# An antibody Fv against a bacterial response regulator

The starting design was an antibody Fv that rested on its target, a bacterial response regulator, mainly through the light chain. Structures and binding changes alike came from computation, and none was measured.

Target sequence: MATKLLLVEDDDDVREVLTLALHLDSEIHLTTYNSGEAALSDIKKRRLAFDIALLDYRLPGMTGIELHKELRRLPACSNLATVIITASLGKEYVALFQAENIAGLIPKPFDVLSVASELRALTQTRRPKEASIKWLTSKMRTSS

Starting design: VH: EVQLLESGGGLVQPGGSLRLSCAASGFTFSSYHMNWVRQAPGKGLEWVSSISYDGSDIYYADSVKGRFTISRDNSKNTLYLQMNSLRAEDTAVYYCAGSPIVGIFKVWGQGTTVTVSS VL: DIQMTQSPSSLSASVGDRVTITCRSSQRILVFLNWYQQKPGKAPKLLIFVVTALQSGVPSRFRGSGSETDFTLTISGLQPEDSATYYCQQFRRYPLTFGGGTKVEIK

Co-folded model of the target and the binder:
């Protein structure tokens, strides 16, 4: 009864730490990619399905939001719950995330020991879109 | 009660062979990555070998590559270490250890002693 | 291979003292570090995993910290039952490697 989770992160060190952090949760079945293009290509080819995506906002060649939109067009991922992980985020991005129905946000740096439970909270107790945006705003750090 | 119990240790001459067994109970053995870790008398801990939960990934310390073979039988909840071409420096207490997470040794056996001596 | 250097190799302290053990890796291991406790004649026991996470049943006087290459195990309020040898262990890369151990004795 595993949660199928997609991780897309181009930074090798961050991806390695997130892989460890997510594997601390025995109920997660994790699939990882180092680019949006590799993810889209393989997911389409193998017809992979996911419950949750954790996507870096800044990816080579596209944003995590653009990747989210492409994934949602695939039949097996039409109900995908997407969480964005990012190093910096100003208030100017909140409207974008709301418009694209992003389930939540995890800032970098992140807590290795709690990121899996935070991810479950964002997706298992998912609130109406307005409530989710309020959560995103409360978790975001002010840009400097 | 979560338990790992090693057996098969003993006294053997250099060049000899031994087979160690590690019997598991009280947890889902087939979900655990398993390891052998040894400790020479009065010395620290040394990782020897790892095997993934399904047996698909196997790793050895350089000091034992080609001489030792790790294996598992999930139907019998048992981990094995076949030790061939034994050397005096293989003398140690051998522990089996495991975890659902690669590289973490959550559960440990009591150890079995291997002595390689003329 | 990633070498793990512990210091001190041994120490003697009184009940109630704060004890600090350090562990340094020869390469970056990010957060892939565990601590084990071993009492004489017994198997090792997992104490802390992933730098800071206490294993179930481990008293809160044990605390892990650090990242990258420099890591610390702290015992605040040393107790008689903490007399043991402590090992750090990295799990970022094979071969998995342990520190040389730190023997903690009660005065």

Residues are numbered sequentially along each chain, not by an antibody scheme. Light-chain R28, R92 and R93 formed salt bridges with an acidic helical patch on the target, D13 and E16. Light-chain L30, V31, F32, V50, A53 and F91 covered a largely nonpolar surface that included the target's helical V17 and L20 and loop residues V112 and L113. Heavy-chain I101 lay against target L24. Each mutant was made from the current lead, initially this design, and compared with it.

## The light-chain loops

Under the light-chain T52I edit, interaction with the target was predicted to be disfavoured. In CDR-L2, T52 had only grazed target L113, whereas isoleucine packed against it. A new nonpolar contact would ordinarily help, so the contacts did not explain the loss.

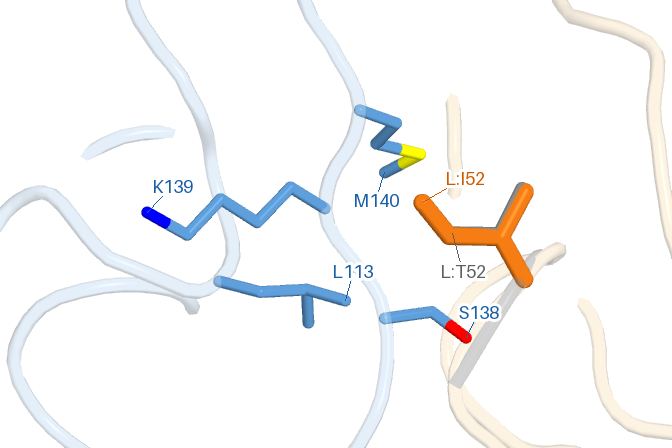
Light-chain T52I near target L113, S138, K139 and M140, with the old side chain (overlaid on the new pose) in gray, the new one in orange and target residues in blue. Throughout, dashed lines are the polar contacts of just the one model drawn; the text goes by what most predictions agree on, which may be fewer bonds.

The light-chain R28Y mutant was predicted to bind much more weakly. R28, in CDR-L1, had formed a salt bridge with target D13, and the mutant could not be placed reliably. Tyrosine has no positive charge to offer aspartate, which suggested that the charge pairing mattered.

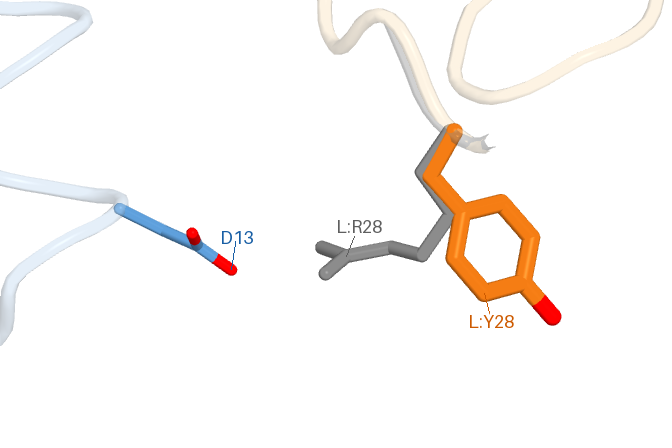
Light-chain R28Y, laid onto the earlier pose, beside target D13.

For light-chain F91I, predicted affinity fell sharply relative to the current lead. The CDR-L3 phenylalanine had rested on target L20, but with isoleucine no dependable binding mode emerged. Keeping the side chain hydrophobic was apparently not enough.

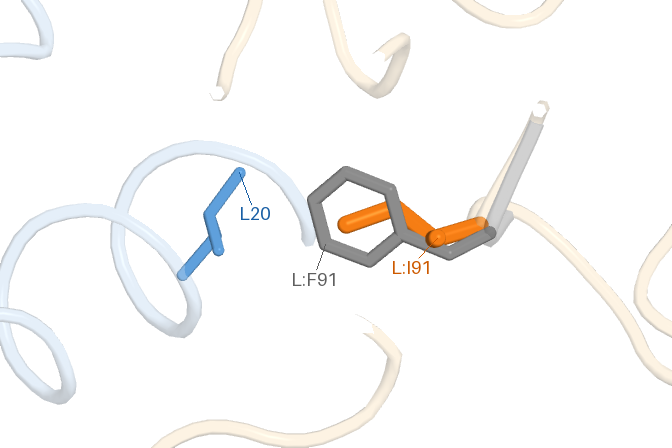
Light-chain F91I, laid onto the earlier pose, beside target L20.

## The heavy-chain loops

Carrying heavy-chain H33G, the binder was modelled as binding far less readily, and its position became uncertain. H33, in CDR-H1, had made no lasting contact with the target, so any effect was probably indirect. Glycine frees the backbone and removes a side chain that may have supported neighbouring loops.

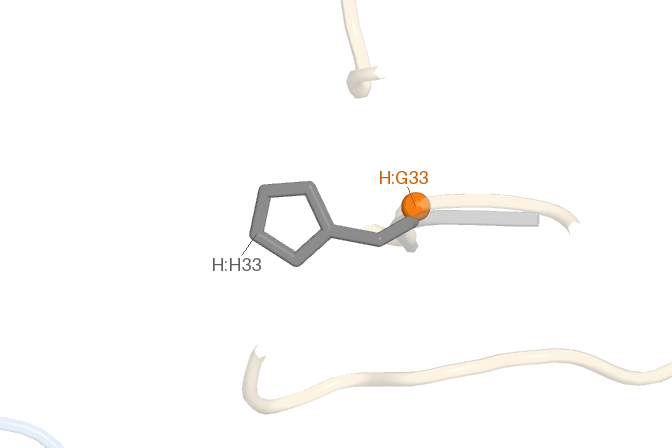
Heavy-chain H33G, laid onto the earlier pose, with no target residue near enough to draw.

With heavy-chain P100D, the binder was expected to bind much more tightly, and this mutant became the current lead. Neither proline nor aspartate at this CDR-H3 position touched the target consistently. The contacts therefore gave no explanation, although releasing proline's backbone constraint may have let the loop settle better.

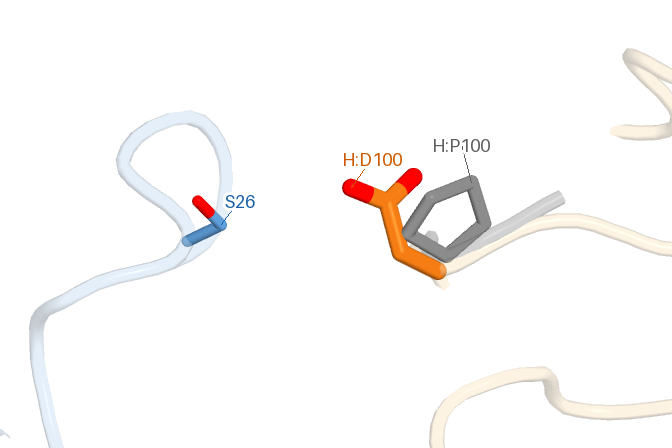
Heavy-chain P100D near target S26.

Heavy-chain I101V outperformed the current lead in predicted binding and was carried forward alongside P100D. Both isoleucine and valine packed against target L24. Valine is also nonpolar and β-branched but one carbon smaller, so it may have made the same contact with less crowding.

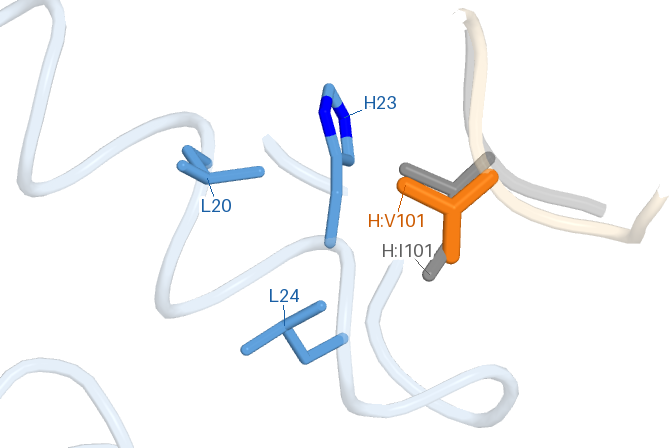
Heavy-chain I101V with target L20, H23 and L24.

## The light chain over L20 and L113

Under light-chain F91T, the computed interaction was essentially unaffected, and the current lead kept F91. Threonine gave up the contact with target L20, while light-chain V50 gained one with target V112, perhaps in compensation. The aromatic ring was thus dispensable in this setting. Isoleucine had been tried before the heavy-chain edits, so the contrast could reflect either the side chain or the background.

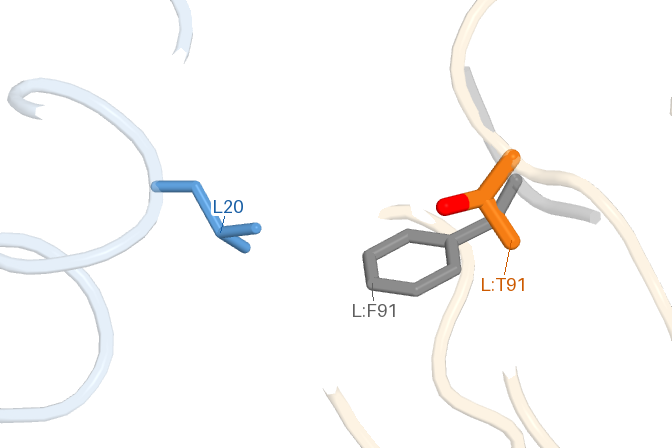
Light-chain F91T beside target L20.

The light-chain A53K mutant bound far more weakly in the model. The small CDR-L2 alanine had sat against target L113, which lysine only brushed. A long, charged side chain was probably a poor match for this close nonpolar contact.

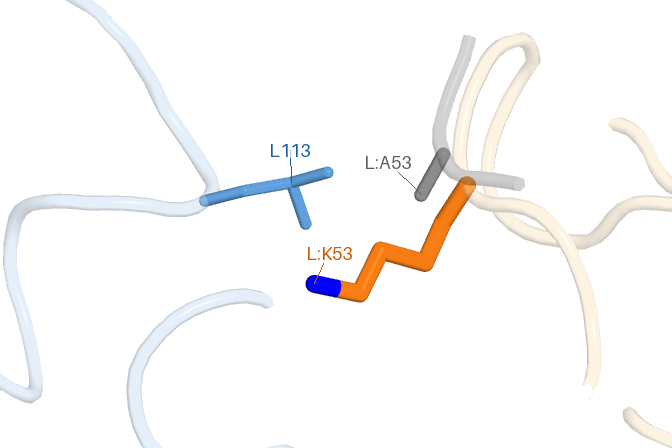
Light-chain A53K beside target L113.

## The heavy-chain margin

Heavy-chain I104P lowered the predicted affinity. I104, in CDR-H3, had touched target L24 lightly, and proline made no persistent contact. So marginal a contact may not have been the whole cause, since proline also restricts the backbone and could have reshaped the loop bearing V101.

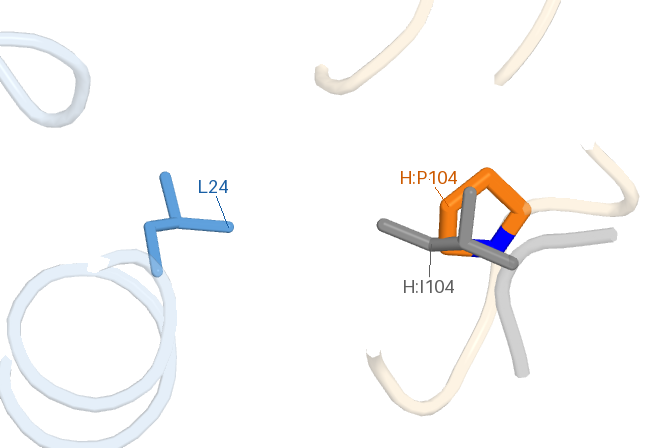
Heavy-chain I104P near target L24.

Given heavy-chain S52K, the binder was predicted to bind more readily, and the edit joined P100D and I101V in the current lead. Neither serine nor lysine at this CDR-H2 position engaged the target steadily. Longer-range attraction to acidic target residues was conceivable, but the contacts left the gain unexplained.

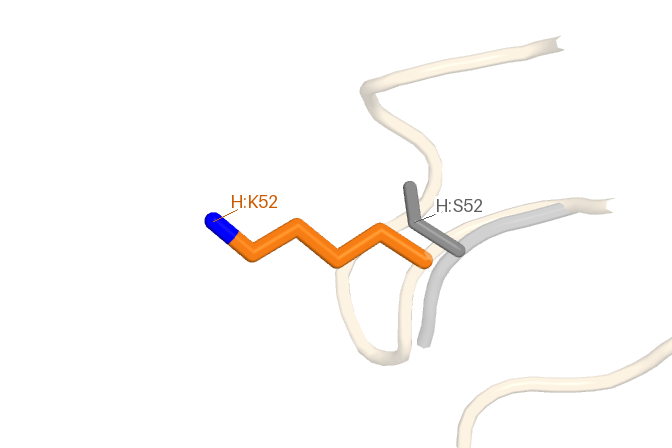
Heavy-chain S52K, with no target residue within drawing range.

## Along the target from D13 to L24

With light-chain R93W, the binder was expected to bind much less tightly. R93, in CDR-L3, had formed a salt bridge with target E16, whereas tryptophan found no stable partner. Light-chain R92 gained packing against E16, but this apparently could not replace the lost charge pair.

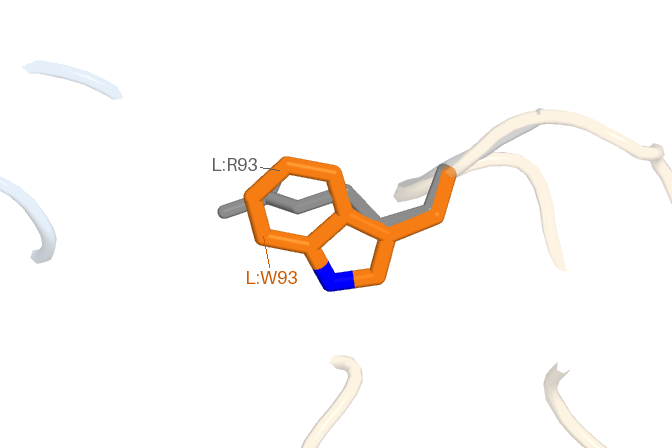
Light-chain R93W, with the old binder laid onto the new pose and no target residue close enough to show.

Heavy-chain V101R underperformed the current lead in the prediction. Valine had packed on target L24, while arginine packed on both H23 and L24 and hydrogen-bonded to their backbone. The added contacts may not have repaid the cost of ordering a flexible side chain and partly burying its charge. Together with I101V, this suggested a preference for a compact nonpolar residue.

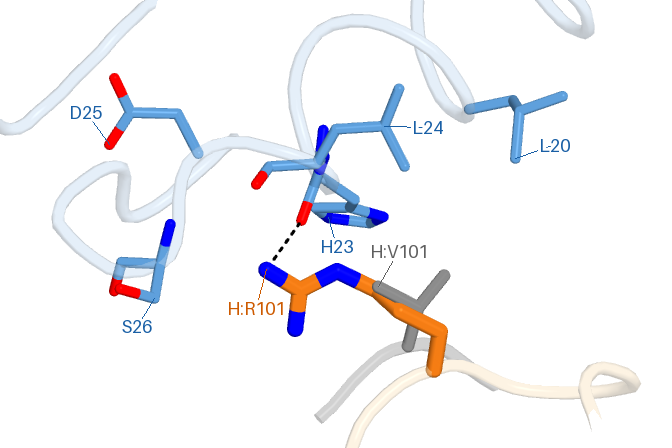
Heavy-chain V101R with target L20, H23, L24, D25 and S26.

Under light-chain F32N, the modelled interaction was strongly disfavoured, and no trustworthy pose was found. The CDR-L1 phenylalanine had lain across target E16 and L20. Small, polar asparagine presumably could not cover the leucine and the glutamate's aliphatic stem as the ring had.

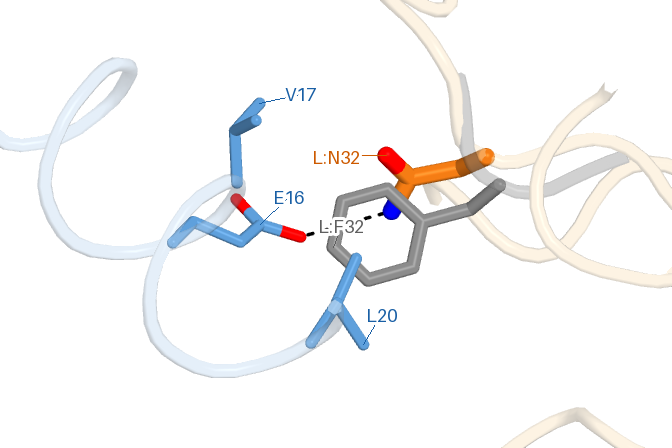
Light-chain F32N with target E16, V17 and L20.

The light-chain R92N mutant was predicted to bind far more weakly, and its placement remained unresolved. R92, in CDR-L3, had formed salt bridges with both target D13 and E16. Asparagine can hydrogen-bond, but being short and neutral it was unlikely to span these carboxylates or offset their charge.

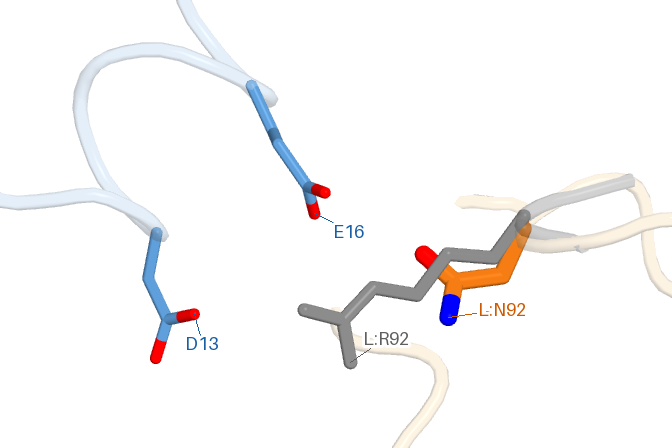
Light-chain R92N, laid onto the earlier pose, with target D13 and E16.

## The resulting complex

The best design carried heavy-chain S52K, P100D and I101V, with the light chain unchanged. It had a confidently modelled interface and was predicted to bind far better than the starting design.

Final design: VH: EVQLLESGGGLVQPGGSLRLSCAASGFTFSSYHMNWVRQAPGKGLEWVSSIKYDGSDIYYADSVKGRFTISRDNSKNTLYLQMNSLRAEDTAVYYCAGSDVVGIFKVWGQGTTVTVSS VL: DIQMTQSPSSLSASVGDRVTITCRSSQRILVFLNWYQQKPGKAPKLLIFVVTALQSGVPSRFRGSGSETDFTLTISGLQPEDSATYYCQQFRRYPLTFGGGTKVEIK

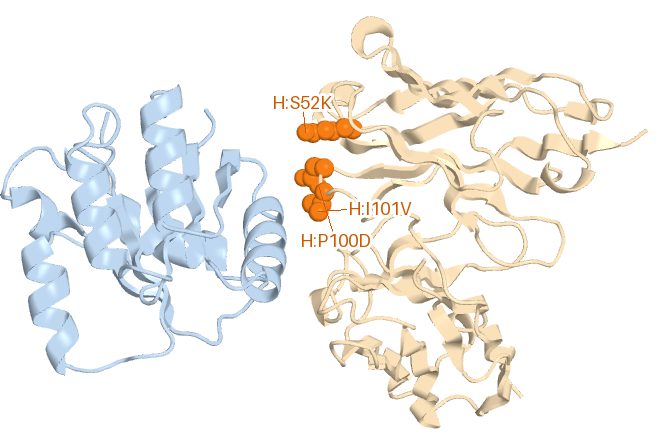
The final complex, with the target in pale blue, the binder in pale orange and side chains that differ from the start as orange spheres.

## What the target wants from a binder

The predictions favoured positive charge facing target D13 and E16, supplied by arginines at light-chain positions 28, 92 and 93. Beside that patch they favoured close nonpolar packing: a large ring at light-chain 32 over target L20, a small side chain at light-chain 53 against target L113, and compact valine at heavy-chain 101 against target L24. Light-chain L30, V31 and V50 completed this surface but were not varied, and light-chain 91 accepted phenylalanine or, in the improved background, threonine. Away from direct contact, the preferred heavy-chain residues were H33, K52 and D100.

The predictions argued against neutral replacements for the arginines, long charged side chains against target L24 or L113, isoleucine at light-chain 52 or 91, glycine at heavy-chain 33 and proline at heavy-chain 100 or 104. Extra contacts alone were no guarantee of better predicted binding.